# Design review: a nanobody against catechol-2,3-dioxygenase

A protein surface made mostly of loops poses a mixed chemical problem: hydrophobic side chains lie beside charges and exposed backbone, and a binder must cover the former while replacing the water it strips from the latter. The site considered here, on catechol-2,3-dioxygenase from Paenibacillus aquistagni, was of this kind.

Target sequence: MLKIQHVHLLTDHLAKLEEFYGTQFGLPIVERQSQSFTVKAGRSYLTFSSTHISGDNPYYHFAFDIPSNKIKDAKSWLQSKAISLNVLPNHSVEFVSSSWNSTSIYFYDPAGNIVELIARHDLRNERDTSFNANHLLSISELGIVVPDVVGVTERLTRELSIQVYKGSVTENFAALGSVEGLLIFSEYDRVWLGSNKPARYFKTEVQLEGVRTGSYTISDLPYFLVCR

Starting nanobody (VHH): QVQLVESGGGLVQAGGSLRLSCAASGYNVSKGHMGWFRQAPGKEREGVAAMLSGDGDTLYADSVKGRFTISRDKGKNTVYLQMDSLKPEDTATYYCAAVGVGAKPFGFSHWGQGTQVTVSS

In silico complex, binder last:
């Protein structure tokens, strides 16, 4: 089954992100350099590197999965750290998906990334200990913006043996992978769920596992996908 | 410029049905988050239903679940609210709204003019 091993993103807020993920969240910092840092989120790694382009202001959507019984505890944990949750149009902070059998909460980090915590109720990963950084079990989703969602879906399902998740494919949205890790393909300009922010092209590198070994690029776009 | 134009309001007896339409221009209803809100005289405006970008996931206020259905037609760039089993307490001005791109805080920033729905007993 597809799993997301390592995600490498750009930021123009490196120091603030290091404090946010390393100190405030308490994720272990496993590598630190003058222009990058890497944190461990369960079985996944997340690296941010400084952009060299002034005013670029890169931002992304990604999700961490949490124990399937921990959505309420995760909300309290974020509140205890003074992190405001994005409020959905029905005045709830929880997005419940019957089709994916999941519950999600959304917030912005200091760089304006759209961060999601997702409890996947199809997983048997319950915990009975108090919620903490060790309950960020992996990177569960990574958003990738493309001009042709259907075309990319057809290529990736064939070339990398990546499956469409629960039939989730439309002209502007596709979810490829497994309940343990999804690539979320979005058309340019689609507003990311749980946010006001439109999907935009920004440099993205991802290491995948559990599928066909190889590498993949998408035409002129600054994306590098490596499958182990 | 974003423009949202509602239609389909009117007078209906309790137990009846109405279908509201919201024609959008300058905003792609399938790429953004769309919603229906209502406001009765002397009351605060409240969210009724929303249709989110992508898969078209929907959200409903508890007071209308099972009676109201939000939908969209991408070809017409239009969002609908089907209102069944109407009650006098559903009487309100109904507004179509869209989430503003890049706006802070998160929220609806584009609004239609409203259409009146009156449910008589």
């Amino acid at each position: 089954m597809l799993k997301i091993q390592h995600v490498h993103l750009l930021t123009d807020h490196l120091a603030k992100l290091e404090e946010f993920y390393g100190t405030q969240f308490g994720l272990p910092i496993v590598e630190r350099q003058s222009q990058s840092f890497t944190v461990k989120a369960g079985r996944s790694y997340l690296t941010f590197s400084s952009t060299h382009i002034s005013g670029d202001n890169p931002y992304y959507h990604f999700a961490f999965d949490i124990p399937s019984n921990k959505i309420k505890d995760a909300k309290s944990w974020l509140q205890s750290k003074a992190i405001s949750l994005n409020v959905l149009p029905n005045h709830s902070v929880e997005f419940v998906s019957s089709s994916w059998n999941s519950t999600s909460i959304y917030f912005y980090d200091p760089a304006g990334n759209i961060v999601e915590l997702i409890a996947r109720h199809d997983l048997r990963n319950e915990r009975d200990t108090s919620f903490n950084a060790n309950h960020l079990l992996s990177i569960s989703e990574l958003g990738i913006v493309v001009p042709d969602v259907v075309g990319v879906t057809e290529r990736l399902t064939r070339e990398l043996s990546i499956q469409v998740y629960k039939g989730s494919v439309t002209e502007n949205f596709a979810a490829l992978g497994s309940v343990e890790g999804l690539l979320i393909f979005s058309e340019y300009d689609r507003v990311w769920l749980g946010s006001n922010k439109p999907a935009r092209y920004f440099k993205t590198e991802v290491q995948l596992e559990g599928v066909r070994t190889g590498s993949y690029t998408i035409s002129d776009l600054p994306y590098f996908l490596v499958c182990r | 410029q974003v423009q949202l134009v509602e239609s389909g309001g009117g007078l209906v007896q309790a137990g009846g049905s109405l279908r509201l339409s919201c024609a959008a221009s300058g905003y792609n209803v399938s790429k953004g988050h769309m919603g229906w809100f209502r406001q009765a005289p002397g009351k605060e405006r409240e969210g009724v239903a929303a249709m989110l970008s992508g898969d078209g996931d929907t959200l409903y206020a508890d007071s209308v679940k099972g009676r109201f259905t939000i939908s969209r037609d991408k070809g017409k760039n239009t969002v609908y609210l089907q209102m069944d089993s109407l009650k006098p307490e559903d009487t309100a001005t109904y507004y179509c709204a869209a989430v503003g791109v890049g706006a802070k805080p998160f929220g609806f920033s584009h609004w239609g003019q409203g259409t009146q729905v009156t449910v008589s007993s």

All complexes were modelled and all binding outcomes predicted from them, with nothing measured. Numbering is sequential along each chain, with no antibody scheme applied. Each step mutated the parent sequence, meaning the best design up to that point.

## 1. G100K/K104E

The CDR3 mutations G100K/K104E increased predicted affinity. Binder Gly100 had only grazed target Asn196, whereas Lys100 hydrogen-bonded to it through its backbone. Binder Lys104 had lacked a stable partner, but Glu104 lay against target Tyr108 and formed a salt bridge with target Lys197. Reversing a positive charge near a target lysine plausibly helped, although neither mutation was tested alone. Both were carried forward.

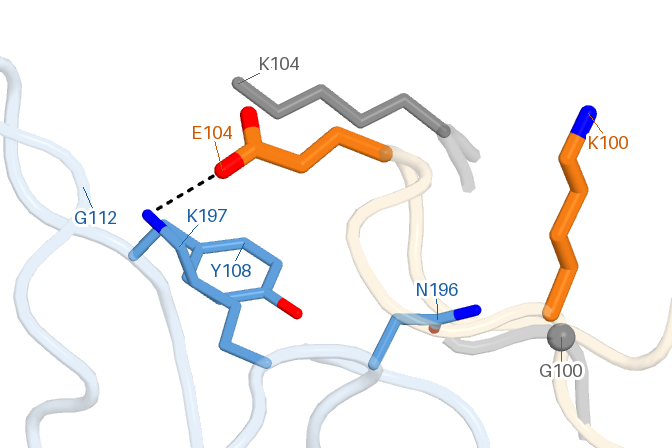
G100K/K104E near target Tyr108, Asn196 and Lys197, with old side chains in gray, new ones in orange and target residues in blue. These views use one predicted model apiece and draw its polar contacts as dashes; the text counts only contacts that most of the models share.

## 2. K31F/L52I

With K31F/L52I, the modelled interface deteriorated sharply, and the parent sequence was kept. In CDR1, Lys31 had formed a salt bridge with target Glu187 and a hydrogen bond to the backbone of target Tyr188, neither of which a phenyl ring can supply. In CDR2, Leu52 had rested against target Phe95 and Leu193, where isoleucine's different branching might fit poorly. The variant could not be placed reliably, so both explanations remained inferences.

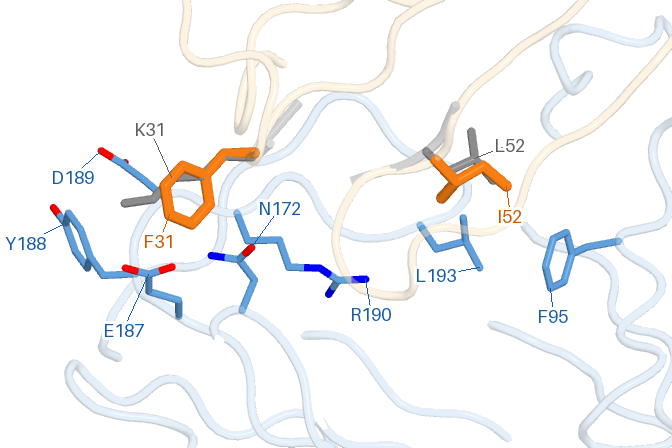
K31F/L52I laid onto the earlier design's pose, near target Phe95, Glu187, Tyr188 and Leu193.

## 3. E104Y/F108L

E104Y/F108L was predicted to weaken binding greatly and was discarded. No dependable binding orientation emerged. Tyrosine removed the charge that had paired binder Glu104 with target Lys197, while leucine replaced the ring that binder Phe108 had laid against target Pro89. Aromatic faces suit proline rings, so either CDR3 loss could have mattered.

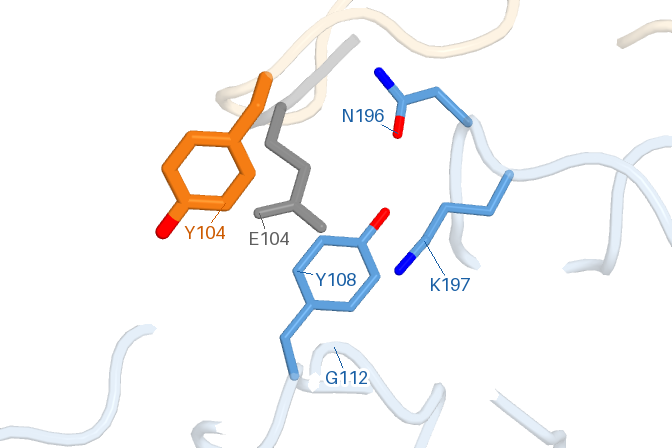
E104Y beside target Tyr108, Asn196 and Lys197.

## 4. F106K/F108W

Predicted affinity decreased steeply with F106K/F108W, which was not retained. Binder Phe106 had spanned target Asn86, Val87, Leu88, Gly194 and Ser195. A lysine there may have been costly to bury, and tryptophan at binder position 108 may have crowded target Pro89, but the complex was too uncertain to show either effect.

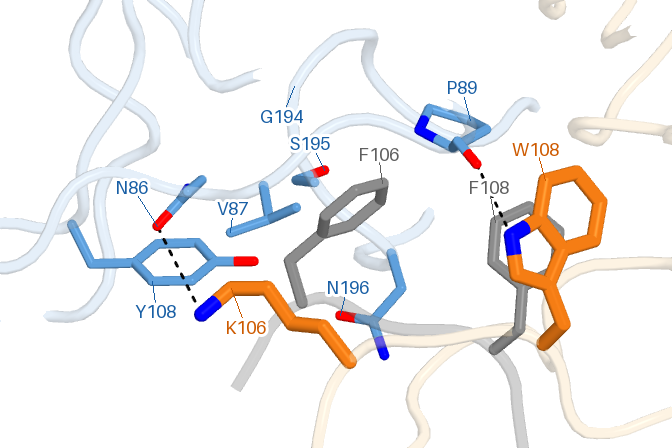
F106K/F108W among target Asn86, Val87, Pro89, Gly194 and Ser195.

## 5. D57F/F106V/G107Y

D57F/F106V/G107Y left predicted affinity essentially unchanged, so the parent sequence stayed. In CDR2, Phe57 kept the contact Asp57 had made with target Phe95 and added target Phe173 and Leu193. In CDR3, the smaller Val106 touched target Ser195 and Asn196 but no longer reached the stretch from Asn86 to Leu88. Binder Tyr107 lost glycine's backbone hydrogen bond to target Asn196.

Elsewhere, binder Ser30 and Ser53 gained hydrogen bonds while binder His33 and Gly47 lost theirs. Gains and losses may have cancelled.

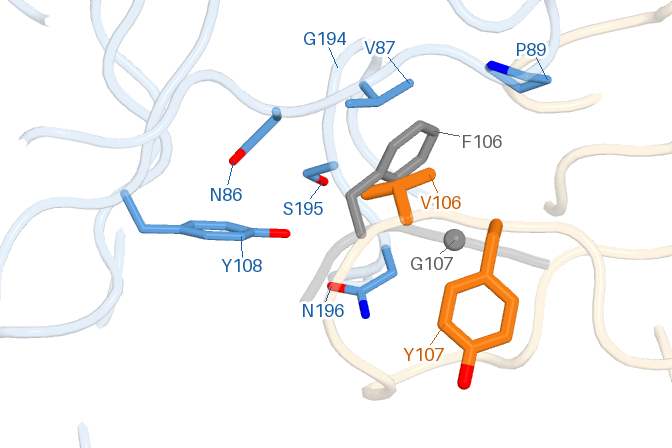
F106V/G107Y near target Val87, Pro89, Ser195 and Asn196.

## 6. K31R/S53T

The modelled interface deteriorated with K31R/S53T, and the pair was dropped. Binder Lys31 had engaged the target from Glu187 to Val191, and binder Ser53 had hydrogen-bonded to target Arg190 and the Val191 backbone. The nanobody now sat differently, with its Arg31 lacking a persistent contact and its Thr53 just brushing target Val87 and His91. Both mutations preserved chemical class, suggesting that size or shape mattered at one or both positions.

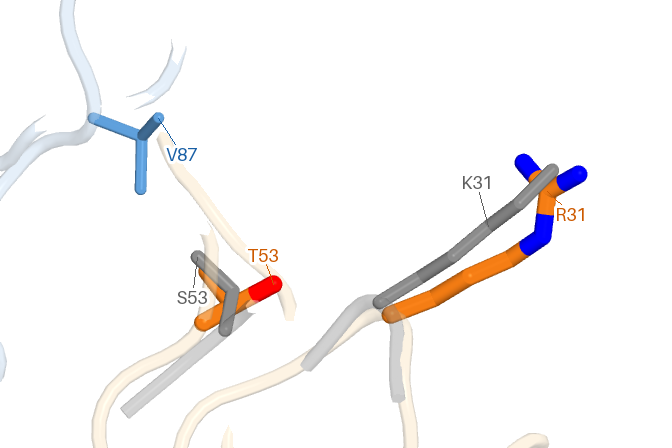
K31R/S53T near target Val87, with the old binder laid onto the new pose.

## 7. V101I/A103K

V101I/A103K decreased predicted affinity and was set aside. Binder Ile101 added target Val191 to valine's contact with target Pro198. Binder Ala103 had skimmed target Asn196, and Lys103 made only glancing contact with target Asn57 and Lys197. Binder Ser53 also lost its hold on target Arg190. That loss, or repulsion between the neighbouring lysines, could have outweighed the added hydrophobic contact.

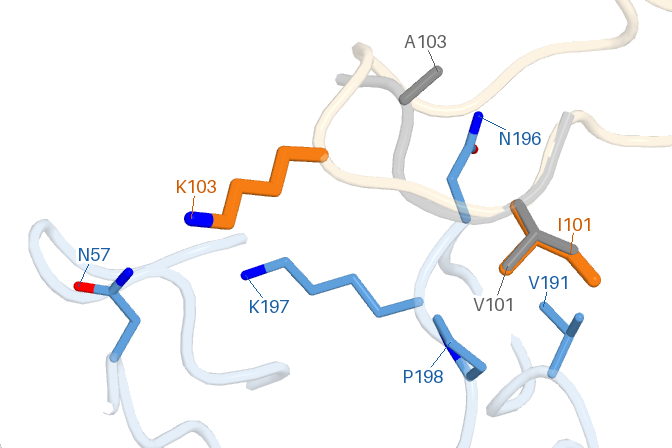
V101I/A103K with target Asn57, Val191, Lys197 and Pro198.

## 8. F106Q/G107A

A large decrease in predicted affinity followed F106Q/G107A, leaving the parent sequence in place. Glutamine put a polar amide where binder Phe106 had bridged target loops. Alanine may have disturbed the backbone through which binder Gly107 bonded to target Asn196. Without a trustworthy model of the complex, the cause remained open.

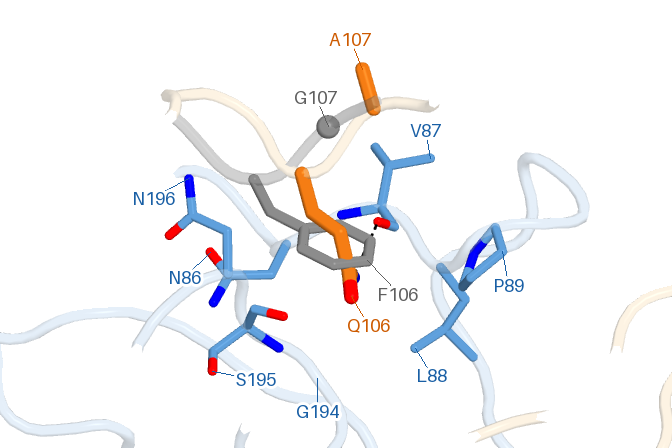
F106Q/G107A beside target Val87, Leu88, Ser195 and Asn196.

## 9. V99P/E104K/G107S

V99P/E104K/G107S was predicted to weaken binding severely and was rejected. Binder Val99 and Gly107 had both contacted target Asn196, but the variant gave no reliable arrangement for comparison. Restoring binder Lys104 replaced the partner of target Lys197 with a like charge. This was a plausible contributor, though the starting design had adopted a defined pose with that same lysine.

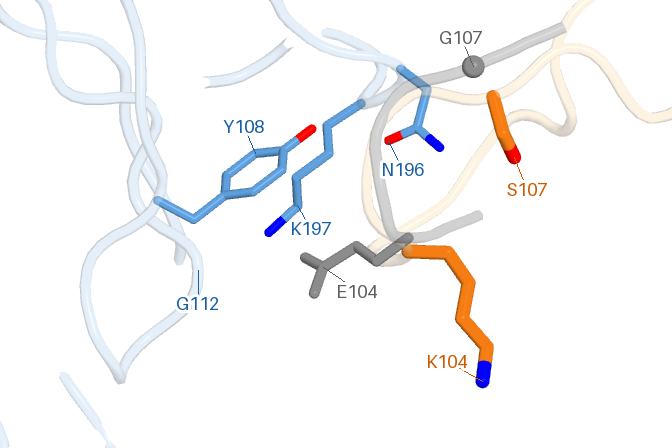
E104K/G107S near target Tyr108, Asn196 and Lys197.

## 10. K31Y/G102T

Under K31Y/G102T the modelled interface deteriorated greatly, and neither mutation was kept. Like phenylalanine earlier, tyrosine could not reproduce the salt bridge from binder Lys31 to target Glu187. Binder Gly102 had shared a backbone-to-backbone hydrogen bond with target Asn196, in a conformation that branched threonine might resist. The variant's placement was too doubtful to check either idea.

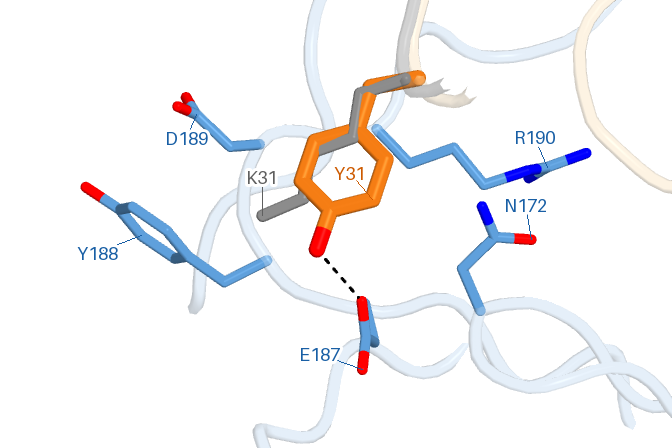
K31Y with target Glu187, Tyr188, Asp189 and Arg190.

## 11. D57E/L59S

Predicted affinity decreased with D57E/L59S, so the parent sequence stood. Binder Glu57 touched target Phe95 just as aspartate had. Binder Leu59 had covered target Leu88, Pro89, Asn90 and Phe95, of which Ser59 retained only Asn90. Other binder residues picked up contacts at target Pro89 and His91, but CDR3 lost hydrogen bonds to target Asn196 and its salt bridge to target Lys197. Reduced hydrophobic cover was a likely contributor.

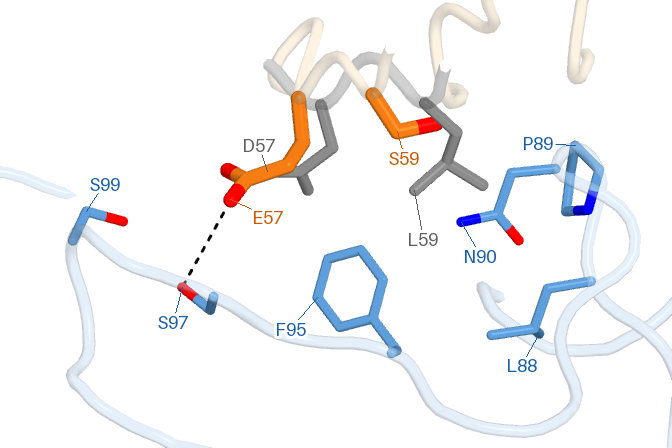
D57E/L59S near target Leu88, Pro89, Asn90 and Phe95.

## 12. D57Y/V99P/G107R

D57Y/V99P/G107R increased predicted affinity greatly, and the variant became the parent sequence. Where binder Asp57 had met only target Phe95, Tyr57 also lay against target Val96 and Leu193 and hydrogen-bonded to the Val96 backbone. Binder Pro99 preserved valine's contact with target Asn196 and may have stiffened CDR3. Binder Arg107 gave up glycine's hydrogen bond and merely brushed that asparagine.

The changes elsewhere matched those of step 5, including new hydrogen bonds from binder Ser30 to target Asn172 and from binder Ser53 to the target Leu193 backbone. That step had placed phenylalanine at binder position 57 without net benefit, making tyrosine's hydroxyl an attractive explanation. The accompanying mutations differed, however, so credit could not be assigned.

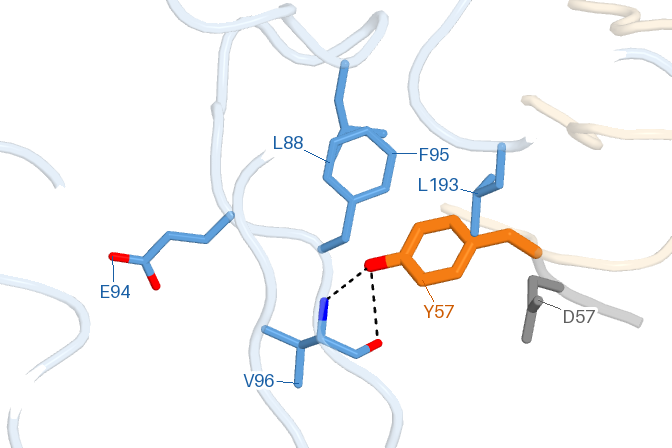
D57Y among target Leu88, Phe95, Val96 and Leu193.

## 13. A50M/E104Y

A50M/E104Y caused a steep fall in predicted affinity and was discarded. The nanobody found no convincing position on the target. Its small Ala50 had sat against target Pro89, where methionine may not have fitted. E104Y again removed the charge facing target Lys197, but as in step 3 it had a companion that could have been responsible.

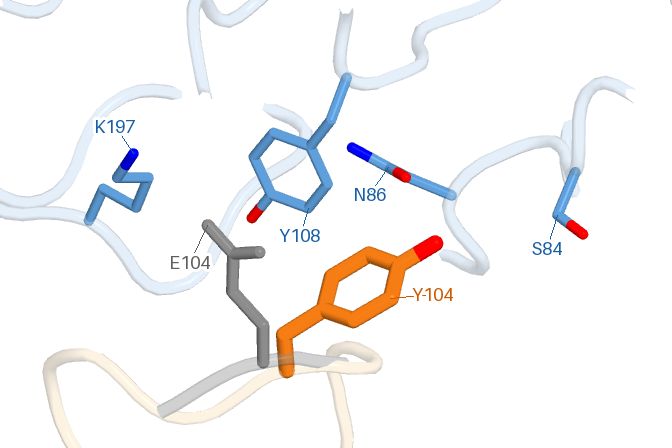
E104Y near target Ser84, Asn86, Tyr108 and Lys197.

## 14. L52M/Y57H/F108Y

The modelled interface deteriorated substantially with L52M/Y57H/F108Y, which was not carried forward. Binder Met52 and Tyr108 kept their predecessors' partners, both still meeting target Pro89. Binder His57 retained the contact with target Phe95 and the bond to the Val96 backbone, but lost tyrosine's packing against target Val96 and Leu193. A hydrogen bond without the larger, more hydrophobic ring may have been insufficient. Binder Ser53 also lost its bond to target Leu193, and binder Lys74 its salt bridge to target Glu171, although binder His33 and Phe37 gained contacts.

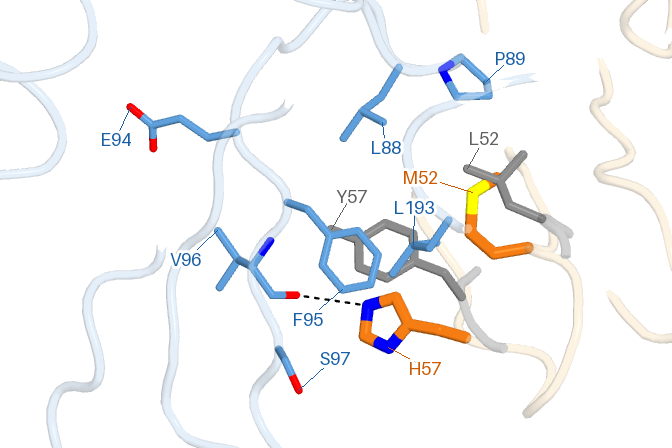
L52M/Y57H beside target Pro89, Phe95, Val96 and Leu193.

## 15. D55G/V101I

D55G/V101I was predicted to strengthen binding, and both mutations entered the parent sequence. Direct contacts did not explain the gain: binder position 55 had no lasting partner before or after, and binder Ile101 met target Val191 and Pro198 as valine had. However, binder Gly54 gained a backbone hydrogen bond to target Asn172, and framework Arg72 formed a salt bridge with target Glu171. Glycine may have let CDR2 settle, or removed an unfavorable charge. Since V101I had also appeared in step 7, its own contribution remained unclear.

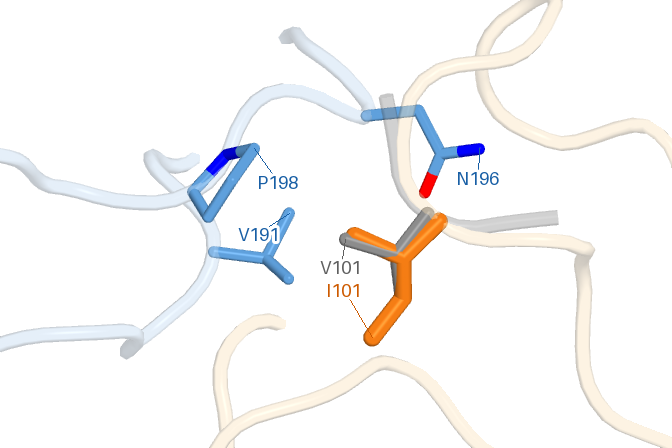
V101I with target Val191, Asn196 and Pro198.

## 16. S30K/S53N/G54F

Predicted affinity decreased sharply with S30K/S53N/G54F, and the parent sequence was retained. Binder Ser30 and Gly54 had made backbone hydrogen bonds to target Asn172, whereas Lys30 and Phe54 only skirted it and Glu171. Binder Asn53 still bonded to target Arg190 and Leu193 but lost serine's bond to Val191, and binder Tyr57 lost its bond to target Val96. The larger side chains probably hindered close approach of the backbones.

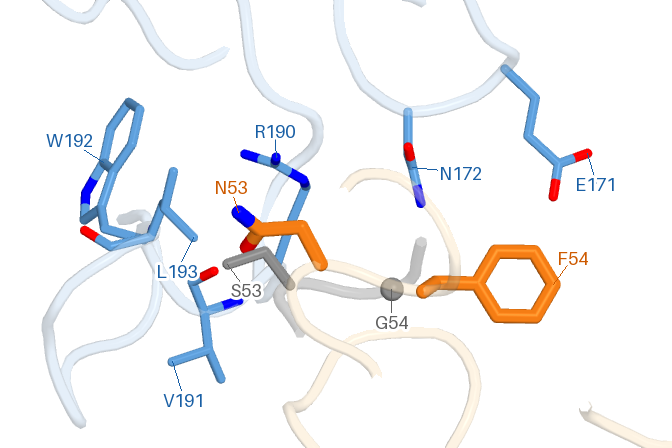
S53N/G54F near target Glu171, Asn172, Arg190, Val191 and Leu193.

## The resulting design and what the predictions favored

The best design came from step 15. It carried D55G/D57Y/V99P/G100K/V101I/K104E/G107R, and its predicted affinity was far above that of the starting nanobody.

Final sequence: QVQLVESGGGLVQAGGSLRLSCAASGYNVSKGHMGWFRQAPGKEREGVAAMLSGGGYTLYADSVKGRFTISRDKGKNTVYLQMDSLKPEDTATYYCAAPKIGAEPFRFSHWGQGTQVTVSS

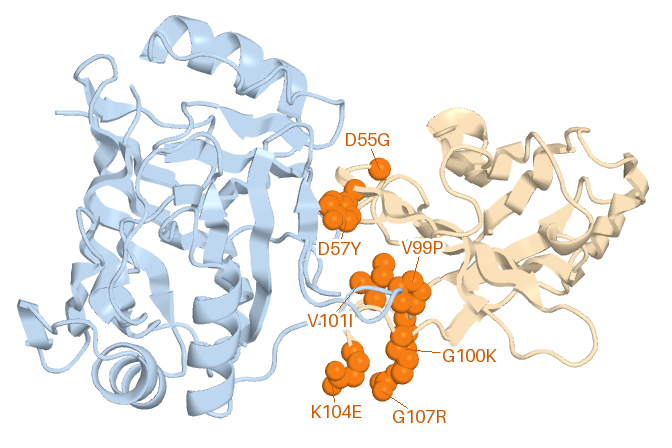
The whole final complex, with the target in pale blue, the binder in pale orange and side chains that differ from the start as orange spheres.

The predictions favored hydrophobic cover over target Leu88, Pro89, Phe95 and Leu193. The best designs had tyrosine at binder position 57, combining a broad ring with a hydrogen bond to the target Val96 backbone. Around target Pro89, the binder used a small Ala50, aliphatic Leu52 and Leu59, and aromatic Phe106 and Phe108.

At the polar parts of the site, the models favored binder Lys31 beside target Glu187, along with small residues at binder positions 30, 53, 54 and 102 that allowed close hydrogen bonding. Target Asn196 was held by the backbone of binder Lys100, Gly102 and Ala103, with Pro99 alongside and Ile101 covering target Val191 and Pro198. Glutamate appeared preferable at binder position 104, since every variant replacing it fared far worse, although its salt bridge to target Lys197 was not among the final contacts.

The predictions argued against aromatics or arginine at binder position 31, polar replacements at 59 and 106, lysine near target Lys197, and added bulk at the small hydrogen-bonding positions. Because every step combined mutations, each of these preferences remained an inference from combinations.